# A nanobody against Sphingobium arginine deiminase

The nanobody covers a mixed surface on arginine deiminase from Sphingobium: one face of a helix, parts of several strands and the neighboring loops, including the C-terminal tail. All structures here are computed rather than measured, and every gain or loss in binding reflects how a structure prediction model scores that variant's interface.

Target sequence: MTLDPADMKAFDACARIVTLASLHMDANDADALVRLFTEDLEFVRPSTYPDVAIRGRAELHAAIAERDRHMVSRHIASNIAPYRVSADRIVVKSYFTHFRGWRDIGSDEPIPITETLRSMGEYEDHLVCADGEWLIARRVAKFLFGGL

Starting nanobody, the first parent sequence: QVQLVESGGGLVQAGGSLRLSCAVSGRTFFLEFMGWFRQAPGKEREFVAGILLRGGTTYVADSAKGRFTISRDNAKNSVYLQMDSLKPEDTALYYCAASDWFSLSLMTKARLLDYWGQGTQVTVSS

Co-folded model of the target and the binder:
């Protein structure tokens, strides 16, 4: 299979967006996060699959900006595979591994692994090209493992 | 899946008390928030009271402050709504709801809640 150079550039951009979404979410950077998505985004959370839980940038922003400040969260994106659907639509499939724990604000102490909530699952991200920029229009998340 | 089962509804005279219970089962280890919502005929579902499952912080809607108390049984994944000094305006279908995440938005936008029970009717006669 020979990859079109234009596909390779678009695929790299879409894969970076998926990685950045995890980093912004974990940094509690709600402003940066929503700019990776379309205005009318749909997000199917693992808890609501297959139904849409979050619609639009405002709901996504609030979900991150108003989070418990004691929570430490890390989403590790892996096996990131973009696929062209059409000229202006790419689907990215990936795994996520998610660690979540709580500690005092400002603490540098690592949270013991035995005190964390752990899960793994899959993202399916549908990206569209708008004004020369790729944005996530729909994210579908599913759990495969919980309580790891 | 998470399943929520409400109980404790019924008919009570104004000024009386009821205690609602919500039992949760299934995939519960991710839950962060549980709460009570109510819906009177022809109205939108509205927030009544909620609790963060870590730390135990509670939230109570202004219309219920001083009259309703939300609590949790630490030994069980169960949440209770103690309703005192009931008024005819409290008549509604009461729903238990839960979520694997928390934001203050959950208390103003019912559609954001991940899981819902079937509801239990509370009727307050004058």
């Amino acid at each position: 299979m020979t990859l079109d150079p234009a596909d390779m550039k678009a695929f790299d951009a879409c894969a970076r967006i998926v990685t950045l979404a995890s980093l912004h979410m974990d940094a509690n950077d709600a402003d940066a996060l929503v700019r990776l998505f379309t205005e009318d985004l749909e997000f199917v959370r693992p808890s609501t699959y297959p139904d849409v839980a979050i619609r639009g940038r405002a709901e996504l922003h609030a979900a991150i900006a108003e989070r418990d400040r004691h929570m430490v969260s890390r989403h590790i994106a892996s096996n990131i595979a973009p696929y062209r659907v059409s000229a202006d639509r790419i689907v990215v499939k990936s795994y996520f591994t998610h660690f979540r724990g709580w500690r005092d604000i400002g603490s540098d102490e690592p949270i013991p692994i035995t005190e964390t909530l752990r899960s793994m699952g899959e993202y399916e991200d549908h990206l569209v090209c708008a004004d020369g920029e790729w944005l996530i229009a729909r994210r579908v998340a599913k759990f495969l493992f919980g309580g790891l | 899946q998470v399943q929520l089962v409400e109980s404790g509804g019924g008919l009570v005279q104004a000024g009386g008390s009821l205690r609602l219970s919500c039992a949760v089962s299934g995939r519960t280890f991710f839950l962060e928030f549980m709460g009570w919502f109510r819906q009177a005929p022809g109205k939108e579902r509205e927030f009544v009271a909620g609790i963060l499952l870590r730390g135990g912080t509670t939230y109570v809607a202004d219309s219920a402050k001083g009259r309703f108390t939300i609590s949790r049984d630490n030994a069980k994944n169960s949440v209770y709504l103690q309703m005192d000094s009931l008024k005819p305006e409290d008549t509604a279908l009461y729903y238990c709801a839960a979520s694997d995440w928390f934001s203050l938005s959950l208390m103003t936008k019912a559609r954001l809640l991940d899981y819902w029970g079937q509801g239990t009717q509370v009727t307050v006669s004058s």

Numbering runs sequentially along each chain, without an antibody scheme. Residues belong to the binder unless marked as the target's.

## CDR1 and the target's tail

Round 1 tries Phe30Trp + Asp100Gln + Ser103Asp. Phe30 in CDR1 rests against target Ser119, Phe143 and Gly146. In CDR3, Asp100 meets target Ser47 and Arg100, and Ser103 hydrogen-bonds to target Ala62 and Glu66. The variant is far inferior by the score, with no reliable pose. A carboxylate beside target Glu66 may be repelled, though the larger ring could also crowd the interface.

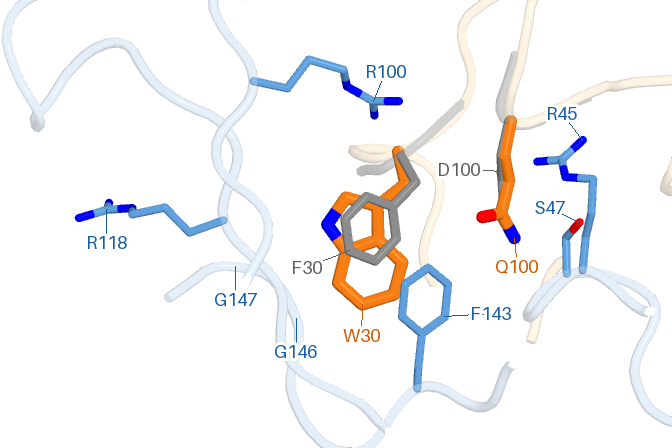
Phe30Trp + Asp100Gln laid onto the parent's pose near target Ser47, Arg100 and Phe143, with old side chains gray, new ones orange and target residues blue. Dashes in these pictures mark polar contacts in a single prediction; a bond that most other predictions lack is treated as absent in the text.

Round 2 makes Phe29Tyr + Phe30Gly + Tyr115Asp. Both phenylalanines lie against the target's tail at Gly146, while Tyr115 in CDR3 grazes target Ser47. Superior by the score, this becomes the parent sequence. Tyr29 contacts target Leu117 and Gly146 and hydrogen-bonds to the backbone of target Arg118. The Gly30 backbone bonds to target Arg100, and Asp115 has no lasting contact. Shedding a ring may let CDR1 settle closer, but no change is tested alone.

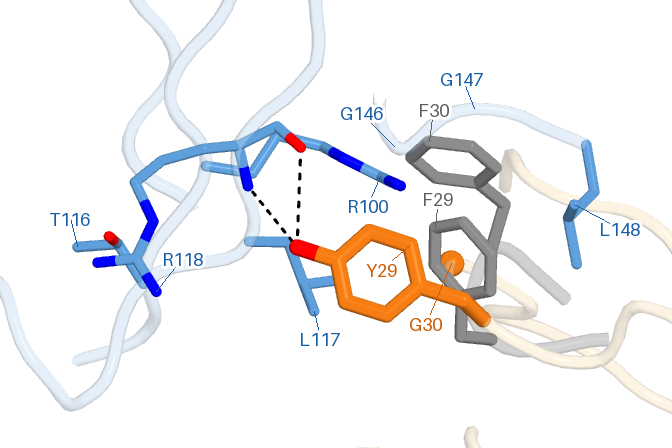
Phe29Tyr + Phe30Gly with target Arg100, Leu117, Arg118 and Gly146.

## CDR3 beside the target helix

Round 3 pairs Leu104Lys + Leu113Met. Leu104 lies against target Glu66, their backbones hydrogen-bonded, and Leu113 brushes target Val52. The score rates the pair inferior. Lys104 hardly reaches target Glu66 and Met113 finds no steady partner, so the added positive charge appears to bring no salt bridge in return for the lost contact.

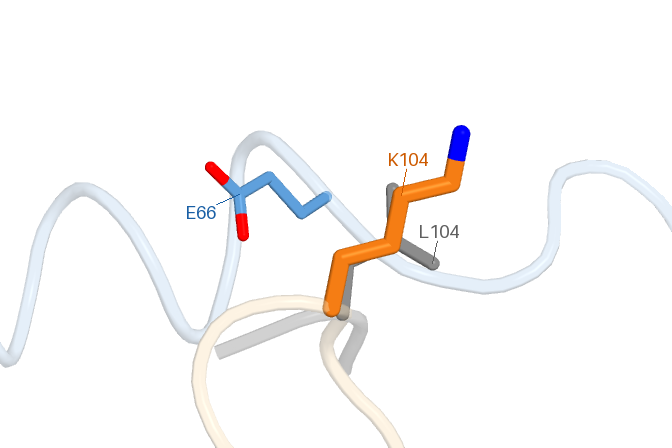
Leu104Lys beside target Glu66.

In round 4, Leu104Lys + Met107Leu again replaces the leucine on target Glu66, along with a methionine that has no regular target contact. The result is about level by the score, and the parent sequence stays. This time Lys104 lies against target Glu66 and bonds to it through the backbone, while Leu107 remains uninvolved. Lysine seems tolerable here without offering an advantage.

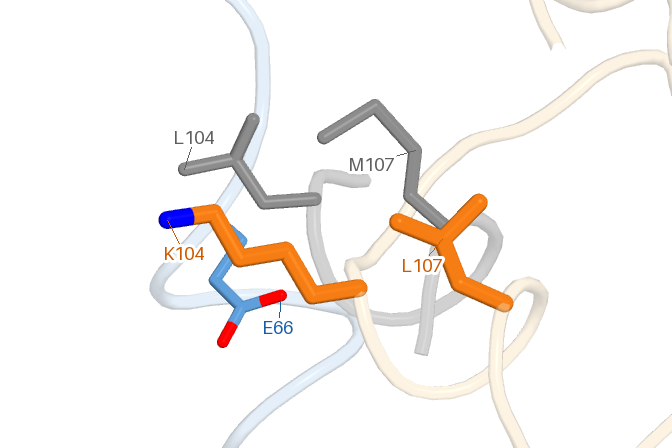
Leu104Lys + Met107Leu, shown with target Glu66.

## CDR2 and target Trp102

Round 5 introduces Arg54Leu + Leu112Val + Asp114Arg. Arg54 in CDR2 leans on target Trp102 and Leu117, while Leu112 and Asp114 in CDR3 touch target Ile54 and Val52, respectively. By the score the variant is far inferior, and its placement is uncertain. Asp114 pairs with target Arg45 in the starting design, so reversing its charge is one plausible cause.

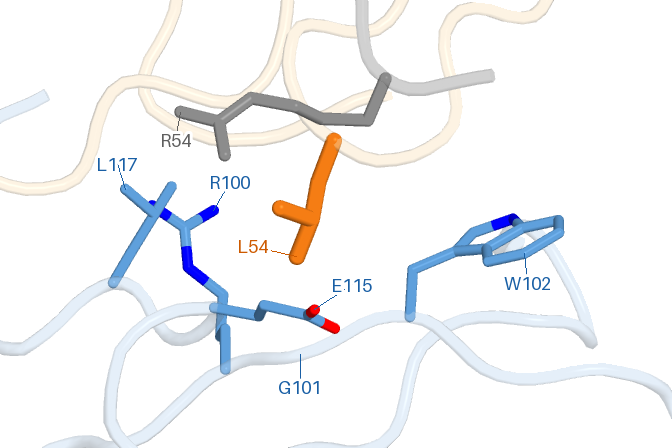
Arg54Leu near target Trp102 and Leu117.

Round 6 tests Arg54Glu + Thr108Val, changing the same arginine on target Trp102 and Leu117 and a CDR3 threonine with no stable contact. The pair is superior by the score and is carried forward. Glu54 keeps only the contact with target Trp102, Val108 stays off the target, and Asp100 gains contacts with target Ser47 and Leu148. An acid may suit the neighborhood of target Arg100, although no new salt bridge supports this.

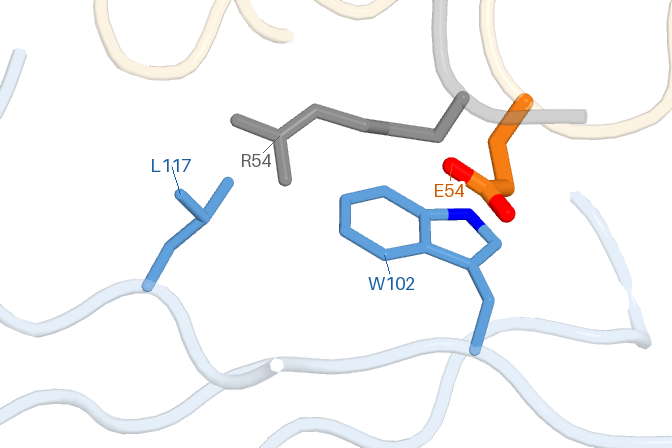
Arg54Glu with target Trp102 and Leu117.

## CDR3 along the target's Arg45 loop and helix

Round 7 combines Asp100Asn + Leu113Met. Asp100 hydrogen-bonds to target Ser47, touches target Leu148 and binds target Arg100 through its backbone; Leu113 now has no steady partner. This variant proves superior by the score and takes over as the parent sequence. Asn100 keeps the backbone bond and hydrogen-bonds to target Arg45, while Met113 skims target Ser47 and Val52. Asp114 regains its salt bridge to target Arg45, perhaps because a neutral neighbor competes less for that arginine.

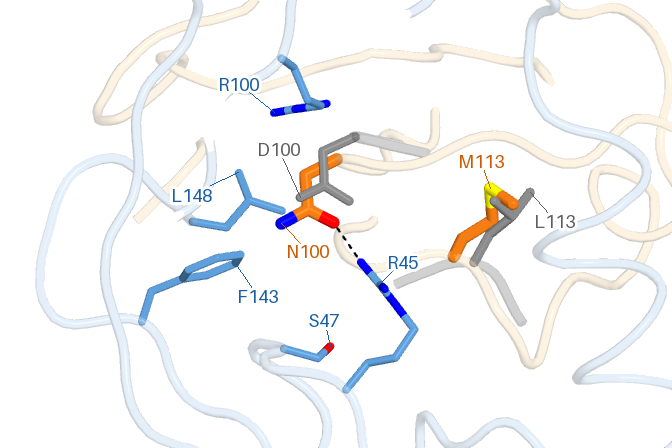
Asp100Asn + Leu113Met near target Arg45, Ser47, Arg100 and Leu148.

Round 8 applies Met113Ala + Asp115Tyr. Met113 touches the target only lightly, and Asp115 by now hydrogen-bonds to target Thr48. The outcome is far inferior by the score. Ala113 keeps similar light contacts, but Tyr115 merely grazes target Thr48, and Ser103 and Leu104 lose some of their hold on the helix. The missing Asp115 bond may contribute, as may the lost bulk at 113.

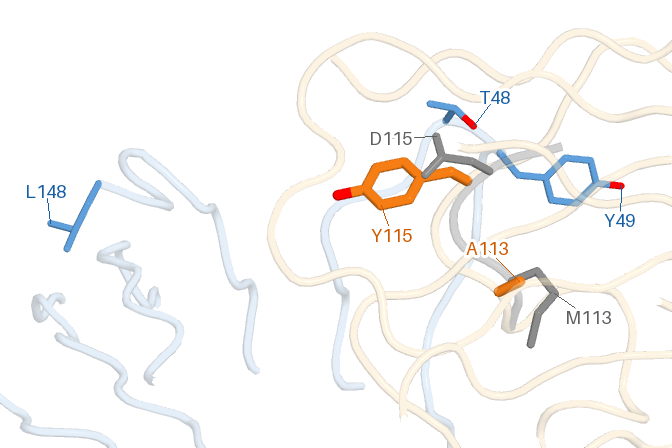
Asp115Tyr + Met113Ala near target Thr48, Tyr49 and Leu148.

Round 9 brings Ser103Gly + Leu112Ile. Ser103 sits on target Ala63 and hydrogen-bonds to target Glu66 and the backbone of target Ala62. Leu112 loosely borders target Val52, Ala53, Ile54 and Glu59. The score puts this far inferior, and no dependable pose emerges. Glycine removes the hydroxyl and adds flexibility, which probably loosens the loop, though Ile112 may share the blame.

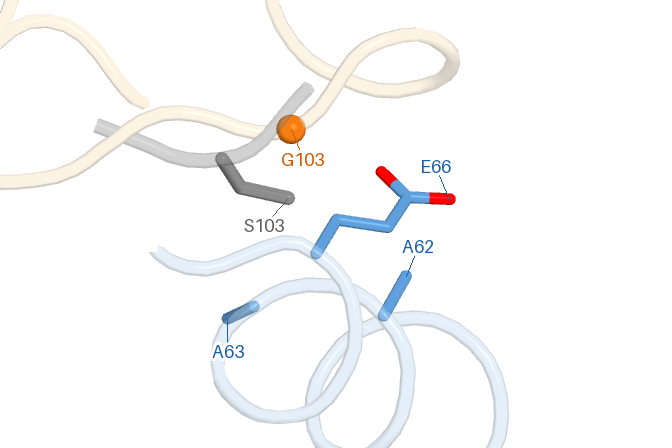
Ser103Gly with target Ala62, Ala63 and Glu66.

Round 10 takes up Leu104Pro + Ser105Leu. Both old residues bond to target Glu66 through their backbones, and Ser105 also uses its side chain. The pair is far inferior by the score and cannot be placed with confidence. Proline lacks a backbone NH and leucine lacks a hydroxyl, so either could disrupt the bonding around that glutamate.

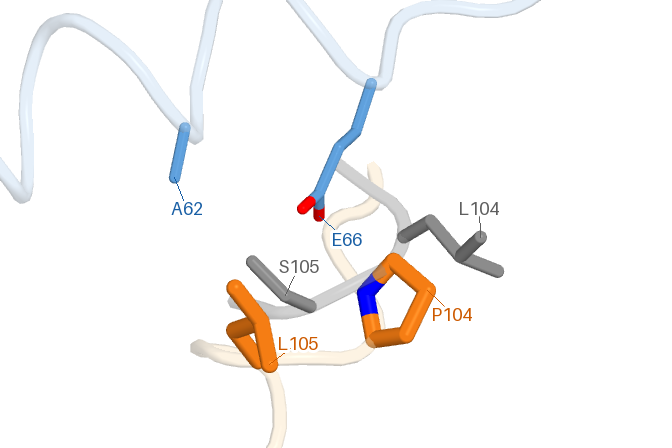
Leu104Pro + Ser105Leu beside target Ala62 and Glu66.

Round 11 preserves charge with Arg111Lys + Asp114Glu. Arg111 forms a salt bridge with target Glu59 and bonds to the backbone of target Ala53, close to the like-charged target Arg55. Asp114 pairs with target Arg45, its backbone bonding to target Ser47 and Thr48. By the score, the result is far inferior. Both salt bridges survive, but the bonds to target Ala53 and Ser47 disappear, suggesting that geometry matters as well as charge.

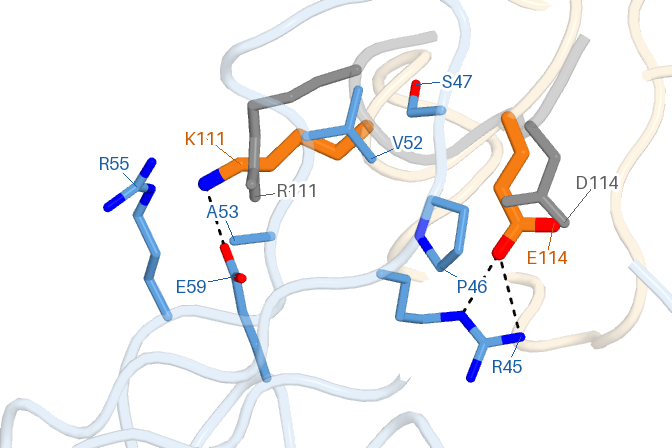
Arg111Lys + Asp114Glu with target Arg45, Ser47, Ala53 and Glu59.

Round 12 tries Arg111Lys + Leu112Ile, replacing the arginine that spans target Ala53 and Glu59 and its loosely seated neighbor. This too is far inferior by the score. Lys111 keeps the bond to target Ala53 but loses the salt bridge, and the Ile112 backbone bonds to target Arg45. In neither variant does lysine hold both partners, which arginine's broad guanidinium group may be better shaped to do.

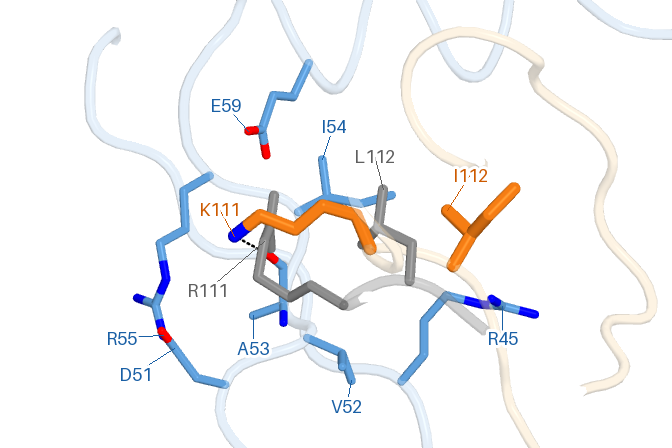
Arg111Lys + Leu112Ile near target Arg45, Ala53, Arg55 and Glu59.

## Contacts around target Asp68, Arg100 and Trp102

Round 13 makes Glu32Lys + Leu52Arg. Glu32 in CDR1 forms a salt bridge with target Arg100 and touches target Trp102; Leu52 in CDR2 rests on target Asp68. The variant comes out far inferior by the score, without a trustworthy pose. Replacing the acid and adding positive charges near target Arg100 probably turns attraction into repulsion.

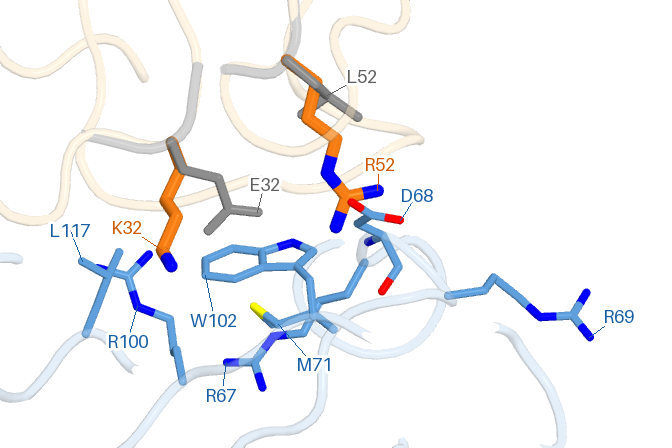
Glu32Lys + Leu52Arg laid onto the parent's pose near target Asp68, Arg100 and Trp102.

In round 14, Leu52Val + Ser105Asp alters the leucine on target Asp68 and the serine bonded to target Glu66. The score finds it far inferior, and the binding mode is unresolved. Aspartate would trade a hydrogen-bond donor for a negative charge facing a glutamate, and the shorter valine may also lose contact.

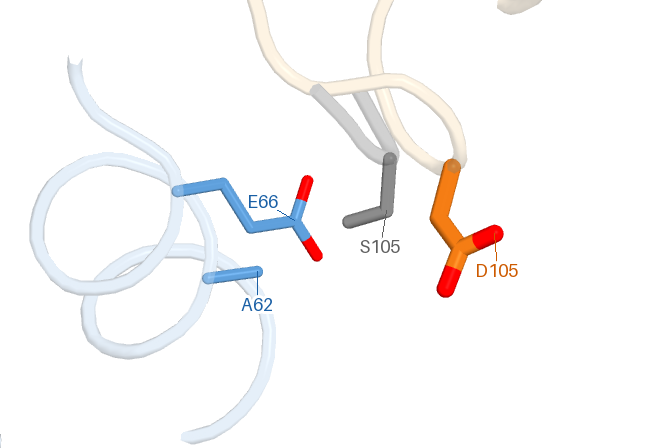
Ser105Asp beside target Ala62 and Glu66.

Round 15 tests Glu54Arg + Lys109Leu. Glu54 lies on target Trp102, and Lys109 in CDR3 just reaches target Glu59. This pair is inferior by the score. Arg54 still meets target Trp102, while Leu109 has no persistent contact. Asn100, Ser103 and Ser105 lose side-chain hydrogen bonds, for reasons the local contacts leave unclear. Together with round 6, this suggests a preference for glutamate at 54 without isolating it.

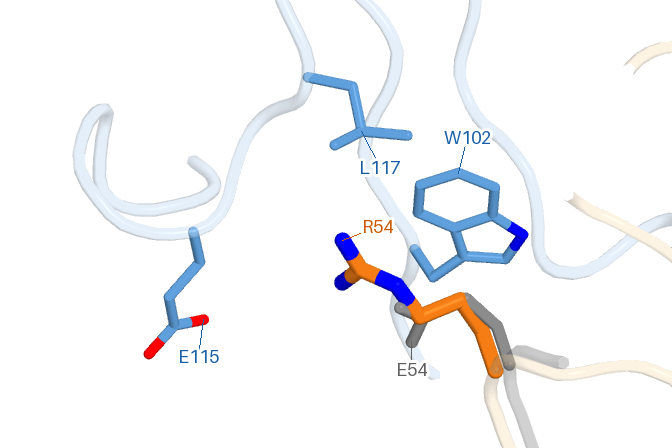
Glu54Arg near target Trp102, Glu115 and Leu117.

## The aromatic residues of CDR3

Round 16 introduces Phe102Tyr + Leu104Ile + Asp114Leu. Phe102 lightly touches target Ala63, Glu66, Arg67 and Asp68, Leu104 shares a backbone bond with target Glu66, and Asp114 holds the target's Arg45 loop. The combination is far inferior by the score. Tyr102 gains a hydrogen bond to target Asp68 and Ile104 still bonds to target Glu66, but Leu114 only contacts target Val52. Gly30 and Asn100 also release target Arg100. These losses likely outweigh the new bond.

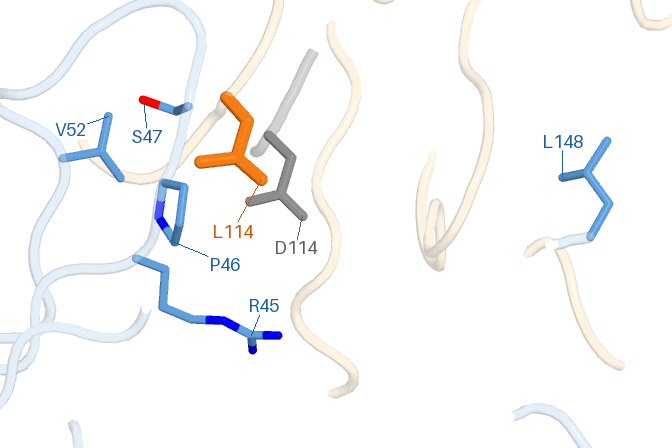
Asp114Leu with target Arg45, Ser47 and Val52.

Round 17 pairs Glu32His + Trp101Tyr. Glu32 is the partner of target Arg100, and Trp101 nestles among target Arg45, Ile54 and Ala63. Far inferior by the score, the variant yields no convincing pose. Histidine cannot supply the negative charge, and tyrosine may fill the space less completely than tryptophan.

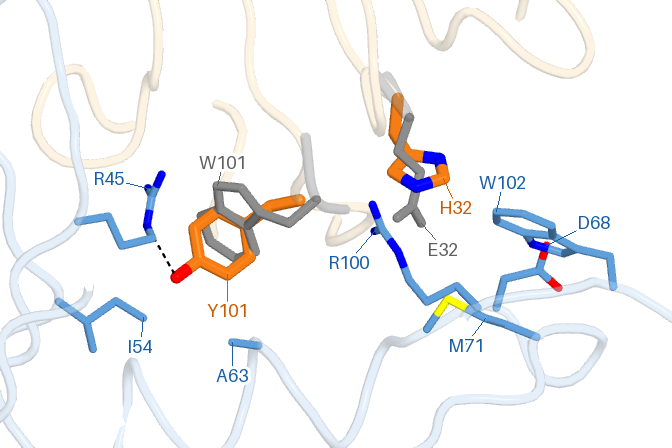
Glu32His + Trp101Tyr near target Arg45, Ile54, Ala63 and Arg100.

## The whole interface

The best design is the parent sequence from round 7, carrying Phe29Tyr + Phe30Gly + Arg54Glu + Asp100Asn + Thr108Val + Leu113Met + Tyr115Asp. It is far superior to the start by the score, and its interface is predicted with confidence.

Its sequence: QVQLVESGGGLVQAGGSLRLSCAVSGRTYGLEFMGWFRQAPGKEREFVAGILLEGGTTYVADSAKGRFTISRDNAKNSVYLQMDSLKPEDTALYYCAASNWFSLSLMVKARLMDDWGQGTQVTVSS

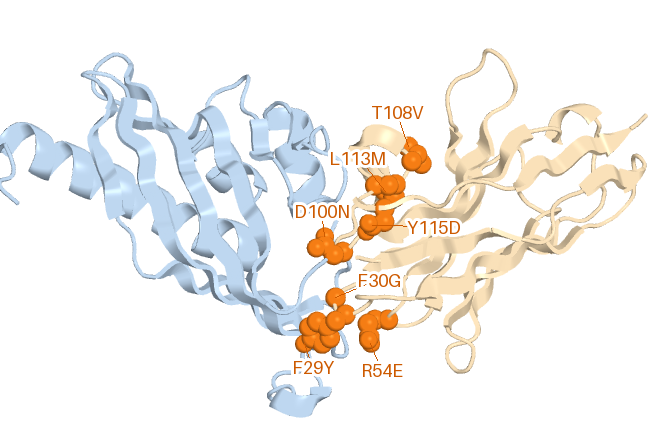
The complete complex, with the target pale blue, the binder pale orange and side chains that differ from the start as orange spheres.

Changes always came in groups, so preferences at single positions are inferences. In CDR1, the predictions favor Tyr29 against the target's tail, with a small Gly30 and an acidic Glu32 engaging target Arg100. In CDR2, they favor Leu52 on target Asp68 and Glu54 on target Trp102.

CDR3 carries most of the modelled interface. The predictions favor neutral, polar Asn100 and short, acidic Asp114 at target Arg45, with bulky Trp101 alongside and Asp115 bonding to target Thr48. On the helix, they favor serine hydroxyls at 103 and 105, an available backbone at 104, and Arg111 linking target Glu59 to target Ala53. Leu106 on the helix and framework Trp116 on target Tyr49 add packing but were never varied.

The predictions argue against acids facing target Glu66, proline at 104, and giving up the negative charge at 32 or 114. Even swaps that preserve charge at 111 and 114 appear costly, so this surface seems to need side chains of the right reach and shape.